An exposed β-strand poses a particular chemical problem for a binder: its backbone offers hydrogen bonds that almost any partner strand could make, so recognition must also draw on the surrounding side chains. On the target here, a DUF6036 family nucleotidyltransferase from Roseivirga pacifica, those neighbours are a mixture of nonpolar, acidic and basic residues. The structures and binding effects described are computed estimates, and only experiment could confirm them.

The target sequence is: MNNLFNPDFIDFLTCFNRFGVKYILVGGYSVVLHGYPRTTGDMDLWTECSKENYGSIVRAFDCFDLPVFDMTEDNFLDTENLNVFRFGRPPVAIDLITKVTGLDFASAWNRKEVASFEGLSVNYLHLSDLKTTKLATGRPKDINDLQNLE

The starting design, a 66-residue minibinder, is: MKVIIFVDSKDPEIEAAFYKYVEENPDFESPMQLFEDFLAERGLTAEDYLNYQFAYNYEDFPDVDI

In silico complex, binder last:
Amino acid sequence: MNNLFNPDFIDFLTCFNRFGVKYILVGGYSVVLHGYPRTTGDMDLWTECSKENYGSIVRAFDCFDLPVFDMTEDNFLDTENLNVFRFGRPPVAIDLITKVTGLDFASAWNRKEVASFEGLSVNYLHLSDLKTTKLATGRPKDINDLQNLE
Amino acid sequence: MKVIIFVDSKDPEIEAAFYKYVEENPDFESPMQLFEDFLAERGLTAEDYLNYQFAYNYEDFPDVDI
Repeated sequence: MNNLFNPDFIDFLTCFNRFGVKYILVGGYSVVLHGYPRTTGDMDLWTECSKENYGSIVRAFDCFDLPVFDMTEDNFLDTENLNVFRFGRPPVAIDLITKVTGLDFASAWNRKEVASFEGLSVNYLHLSDLKTTKLATGRPKDINDLQNLE
Repeated sequence: MKVIIFVDSKDPEIEAAFYKYVEENPDFESPMQLFEDFLAERGLTAEDYLNYQFAYNYEDFPDVDI
């Protein structure tokens, strides 16, 4: 547990928390946080798709010293055409996601779980919402994750 | 289908070349895999870059991990 996140991810989430970004950790890290230890590399963050949260994200990116590149306010809000923004930092990446099929952000935010790592609070999907995302995709690894989650 | 890419490289033509590669390969299953294929043809990998960015709709790519 103490080495779950690499130092870059810790710094990134510290900046997100500092500026009040509304985010929920999804994907592989959320599976690990629910007690299924498997390898995961990239960090996937479901962010509220709003003008206000975009402003917070821009400040957090400045804190982390990462340019937003082509993730403009207009592109961030255009969820019908763009709903994943991957920021590659080899050998890993950070994904900001603005839409999760099968879930509503406000509802998932109210159900979210919070974990603490050396003073860092991390928001992640409630188990039921995590299972919903795995059922919606249905890939072999998603089915494997479902079988190993309580 | 809309895919946006930024690549932090010493060669400013790499982004334009990749957009052309996307046009020439419209049936790709993953933006990241297509980018890796494009780089491999040039003897490169994604690890050769400090930063890169993709923006896309994951619903267009059912095999992409979310």

In the starting model, binder residues Y52 to Y56, in its second strand, pair with the target strand running from N83 to G88. The binder's first strand lies against target F69, D70 and L82, and its C-terminal loop reaches target R139 and K141. Each step edits the incumbent, meaning the best design up to that point, and is judged against it.

The first step changes Q to L at position 53 and D to E at position 63, and predicted affinity rises. Binder Q53, in the pairing strand, hydrogen-bonds to the backbone of target V68 and D70. Leucine gives up those bonds but keeps contact with F69, D70 and F87 and adds M71 and F85, a largely nonpolar group that plausibly suits a hydrocarbon better than an amide. In the binder's terminal loop, E63 forms a salt bridge with target R86, where D63 only grazed R139. Either edit could be responsible, and both are carried forward.

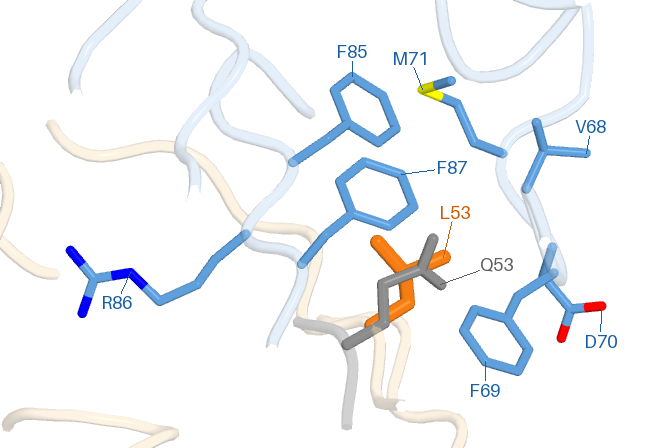
Q to L at position 53, with the old side chain in gray, the new one in orange and target residues, including F69, M71, F85 and F87, in blue. Only one of the repeated predictions is pictured each time, with dashes for its possible hydrogen bonds; only those that persist from model to model count as bonds in the text.

With K to A at position 2 and E to F at position 63, predicted affinity falls sharply. In the incumbent, binder K2 makes a salt bridge with target D78 and rests against N81 and L82, while E63 pairs with R86. Neither replacement is charged, so both ion pairs are forfeited. The variant cannot be placed reliably on the target, leaving their separate costs unknown.

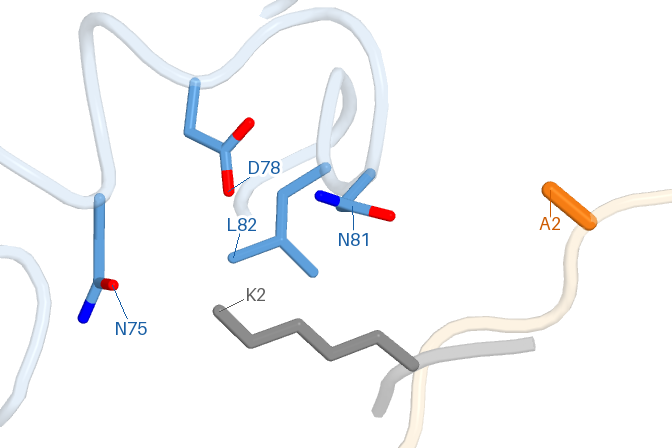
K to A at position 2, overlaid on the incumbent's pose, near target N75, D78, N81 and L82.

Next come L to K at position 50 and Y to F at position 58, and predicted affinity is lower. Position 50, in the second strand, only skims target G88, R89 and P90 with either residue. Binder Y58, just past that strand, hydrogen-bonds to target K99 and T101. Phenylalanine keeps the backbone bond to N83 but loses these polar links and moves from V84 and K99 to T137. The missing hydroxyl may contribute to the decline, and the incumbent stands.

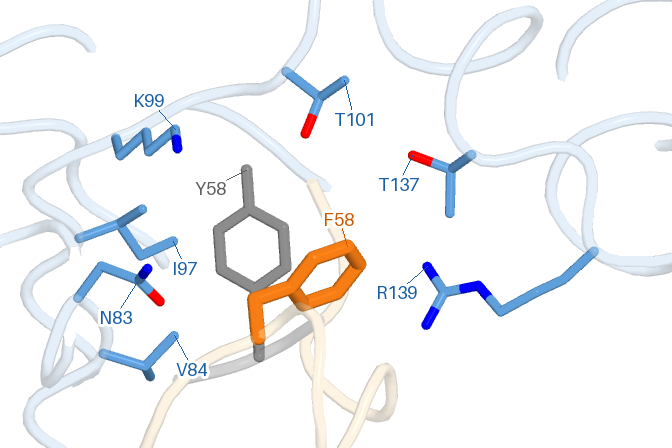
Y to F at position 58, among target N83, V84, K99, T101 and T137.

The following step combines A to R at position 16, Y to F at position 58 and E to D at position 63, and predicted affinity is higher. Position 16, in the binder's first helix, has no lasting target contact before or after. Binder D63 keeps the salt bridge to target R86 despite its shorter reach. F58 again lacks the bonds to K99 and T101, so these appear dispensable, but this time it stays against V84. The contacts do not clearly explain the gain. All three edits enter the incumbent.

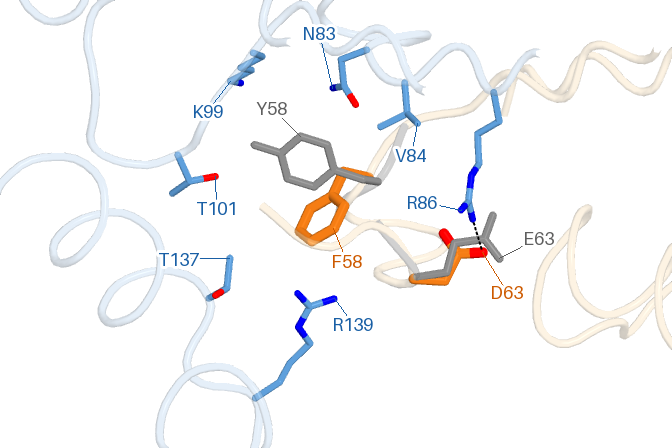
Y to F at position 58 and E to D at position 63, with target V84, R86, K99 and T101.

Changing K to M at position 2 and Y to Q at position 56 lowers predicted affinity greatly, and no dependable bound structure emerges. Methionine approximates the length of binder K2 but lacks the amine that engages target N75 and D78. Glutamine removes the ring of binder Y56, which lies over target V84 and R86 and hydrogen-bonds to the latter. Either loss could matter.

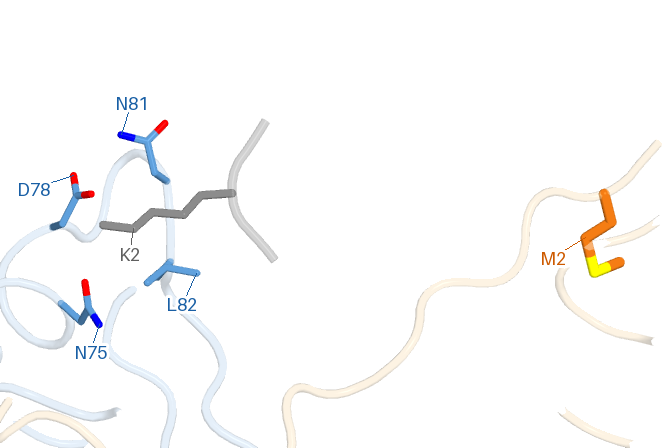
K to M at position 2, overlaid on the incumbent's pose, beside target N75, D78, N81 and L82.

After Y to H at position 52 and V to A at position 64, predicted affinity falls steeply. Both positions keep their backbone hydrogen bonds, to target G88 and R139 respectively. However, histidine loses the tyrosine's contacts with target F87 and P90, and alanine loses the valine's with V84, R86 and I97. Backbone bonding apparently cannot compensate for the reduced side-chain packing.

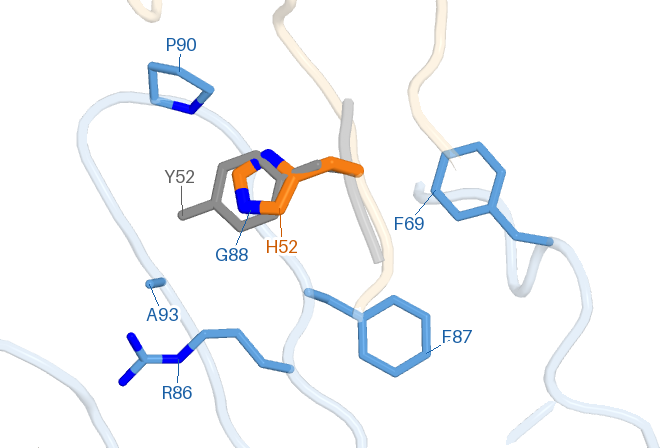
Y to H at position 52, near target F87, G88 and P90.

The pairing of L to I at position 50 with F to R at position 54 gives a much lower predicted affinity, and the binding mode becomes uncertain. Binder L50 is peripheral, and F54 engages target R86 through its backbone. Arginine there might be repelled by R86 or might unsettle the binder's own fold, but the contacts cannot decide the matter.

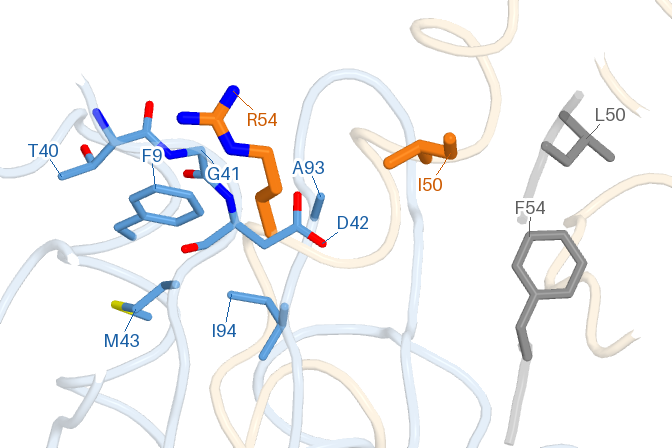
F to R at position 54 and L to I at position 50, overlaid on the incumbent's pose, with target T40, D42, M43 and I94.

A further step makes L to R at position 50, Y to W at position 52 and D to S at position 65. Predicted affinity falls a long way. Binder R50 remains marginal, and the larger W52 gains target R86 but leaves P90. Binder D65, in the terminal loop, had formed salt bridges with target R38 and K134 and a hydrogen bond to the G28 backbone, whereas serine makes only a backbone bond to R139. Removing the charge ends an unfavourable proximity to target D44, D142 and D145, but the lost ion pairs may count for more.

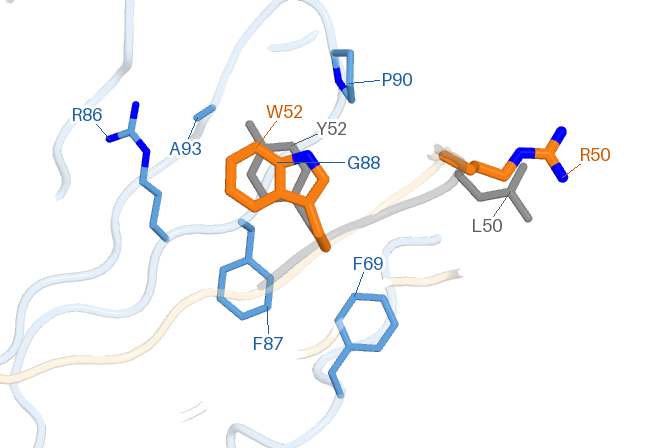
Y to W at position 52 and L to R at position 50, with target R86, F87, G88 and P90.

For L to F at position 50 together with F to Y at position 54, predicted affinity is again far lower. Binder F50 hardly meets the target, and Y54 preserves the backbone pairing with target R86. Elsewhere, binder P62 loses its backbone bond to target R139 while other contacts form. These shifts offer no clear explanation for so large an effect.

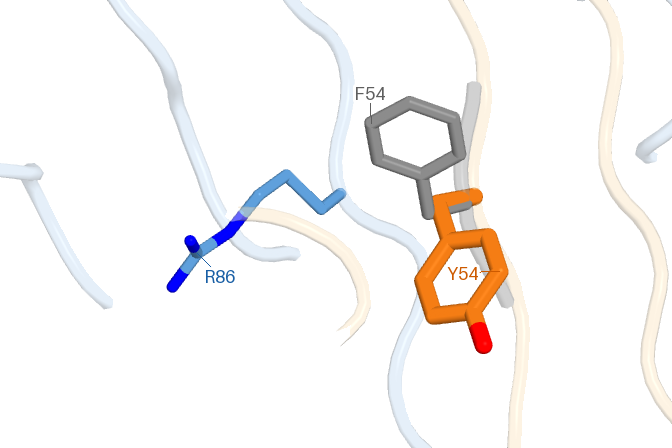
F to Y at position 54, beside target R86.

With F to V at position 6 and L to K at position 50, predicted affinity rises. Valine, which generally favours strands, keeps the first strand's contact with target F69, so an aromatic partner seems unnecessary. Binder K50 stays at the fringe near target G88, R89 and P90, and its neighbour N51 gains contact with P67. The smaller residue at position 6 may let the binder settle closer, although neither edit is isolated. Both are retained.

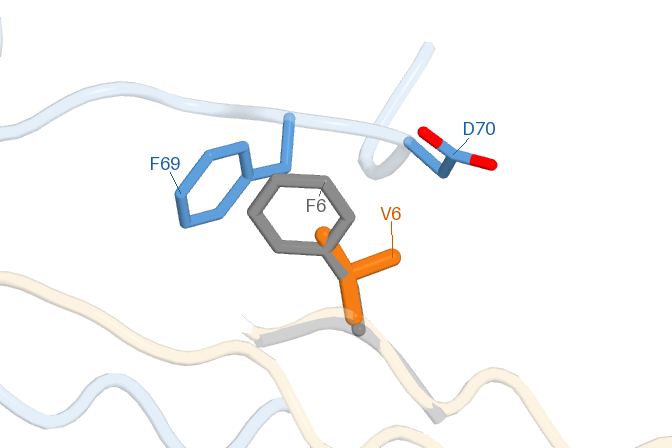
F to V at position 6, next to target F69 and D70.

When V to R at position 6 accompanies L to I at position 53, predicted affinity falls. Binder R6 still touches target F69 and adds a salt bridge to D70. Isoleucine keeps target F69, M71 and F87 but loses D70 and F85. Branching nearer the backbone probably fits this patch less well, and the new ion pair does not rescue the variant.

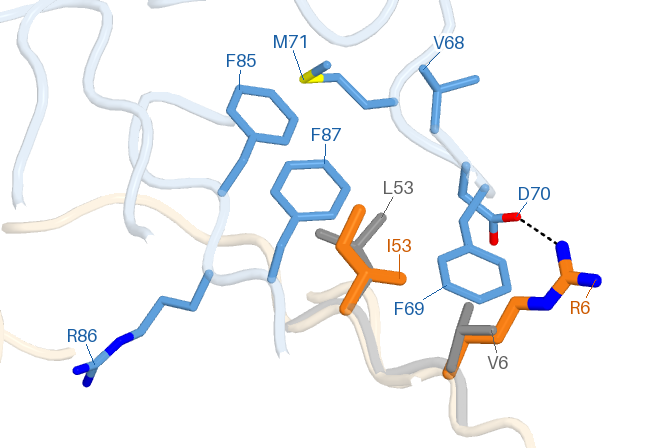
L to I at position 53 and V to R at position 6, with target F69, D70, M71, F85 and F87.

Predicted affinity is also lower after D to N at position 8 and E to Y at position 47. The first-strand residue touches target F69 as either acid or amide, while the loop residue at 47 shifts from target P90 to P91. The binder loses negative charge, but the contacts reveal no definite cause.

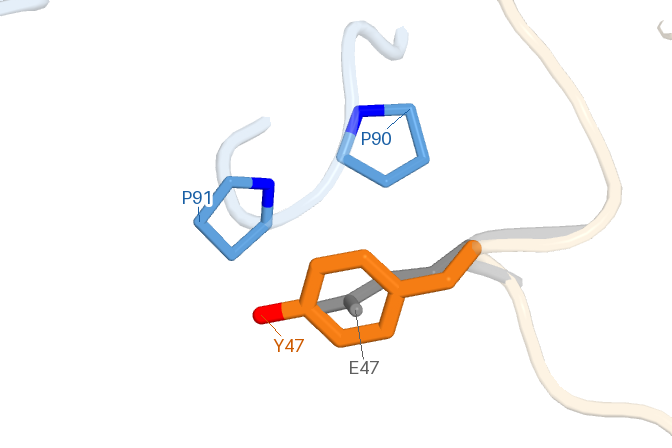
E to Y at position 47, near target P90 and P91.

Introducing Y to V at position 52 and I to T at position 66 brings a large fall in predicted affinity. Binder V52 keeps the backbone bond to target G88 but trades P90 for R89. The terminal I66 had nestled against target V100 and T133, with a backbone bond to K134. The smaller, more polar threonine only brushes D44, V84 and D95, suggesting that the tail has lost an anchor.

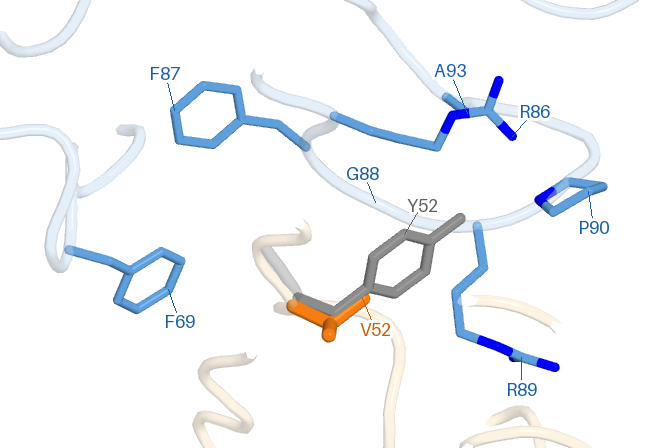
Y to V at position 52, with target G88, R89 and P90.

With I to M at position 4 and Y to S at position 52, predicted affinity is much lower. In the first strand, methionine retains target D70 but loses L82, and nearby binder K2 lets go of N75, D78 and N81. Serine keeps only the backbone bond to target G88. Every replacement for Y52 has lost P90, which suggests that tyrosine fits this proline especially well, though each came with other edits.

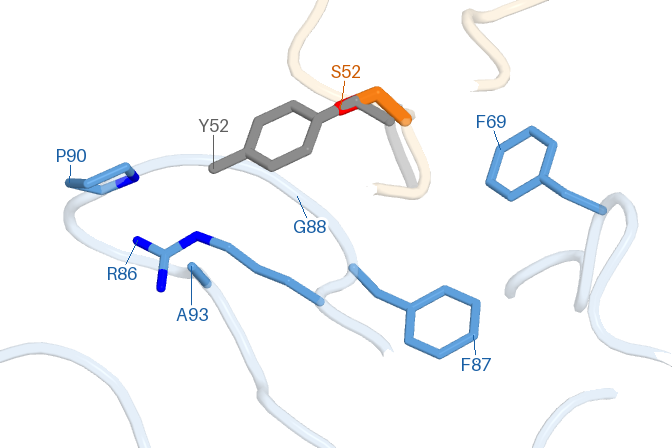
Y to S at position 52, near target F87, G88 and P90.

Another step joins L to A at position 53, V to L at position 64 and I to F at position 66, and predicted affinity falls heavily. Alanine still touches target F69 and F87 but no longer D70, M71 or F85. In the tail, binder L64 loses target V84, D95 and I97, while F66 leaves V100 and T133 for V84 and I97. The bulkier residues seem to rearrange the tail rather than improve its fit.

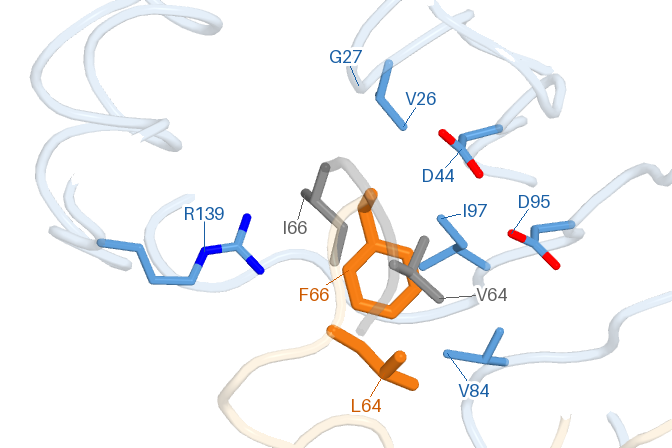
I to F at position 66 and V to L at position 64, with target V84, D95 and I97.

Making V to P at position 6, L to P at position 53 and Y to L at position 56 leaves predicted affinity far lower, with no trustworthy placement. Proline lacks an amide hydrogen and constrains the backbone, so it probably disrupts both binder strands where they meet target F69. Leucine at position 56 also removes the ring that rested on target V84.

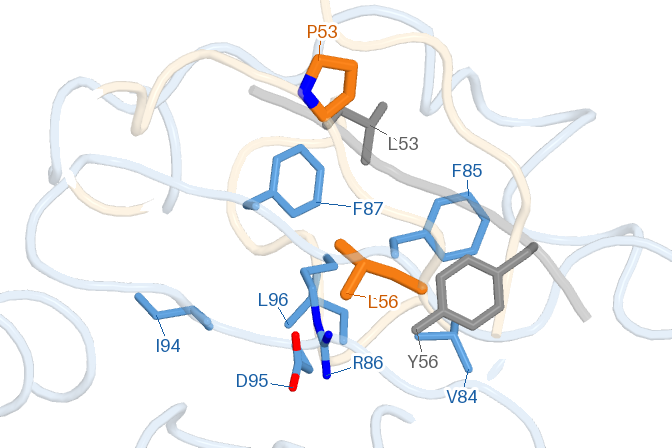
L to P at position 53 and Y to L at position 56, overlaid on the incumbent's pose, with target V84, F85, R86 and F87.

The best design overall is therefore the incumbent from the tenth step. It carries V6, R16, K50, L53 and F58, with position 63 restored to aspartate. Its interface is modelled with confidence, and its predicted affinity is far higher than that of the start.

Its sequence is: MKVIIVVDSKDPEIERAFYKYVEENPDFESPMQLFEDFLAERGLTAEDYKNYLFAYNFEDFPDVDI

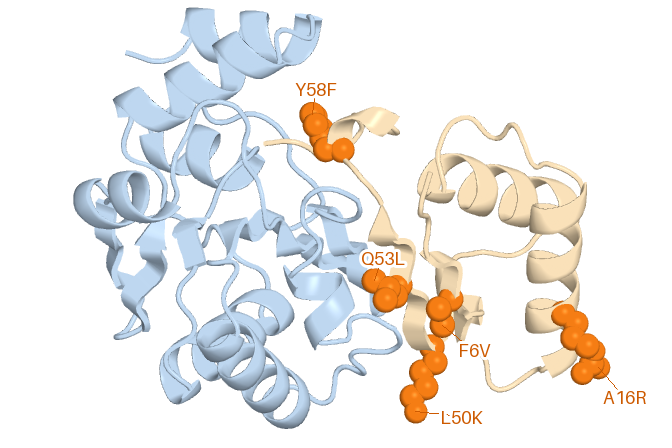
The final complex, with the target in pale blue, the binder in pale orange and side chains that differ from the start as orange spheres.

Because edits always came in groups, the preferences at single positions remain inferences. The predictions favour an intact strand at binder positions 52 to 56, paired with target N83 to G88. Along it they favour tyrosine at 52 against target P90, leucine at 53 among F69, M71, F85 and F87, phenylalanine at 54, and tyrosine at 56 over V84. Beside it, compact nonpolar residues at binder positions 4 and 6 suit target L82 and F69, and position 58 can do without a hydroxyl.

At the ends of the binder, the predictions favour K2 facing target D78, an acid at 63 facing R86, and D65 facing R38 and K134, with V64 and I66 supplying closely sized nonpolar anchors. They weigh against neutralising these charges, placing proline in the strands, shrinking positions 52 and 53, or changing the size of the tail's anchors.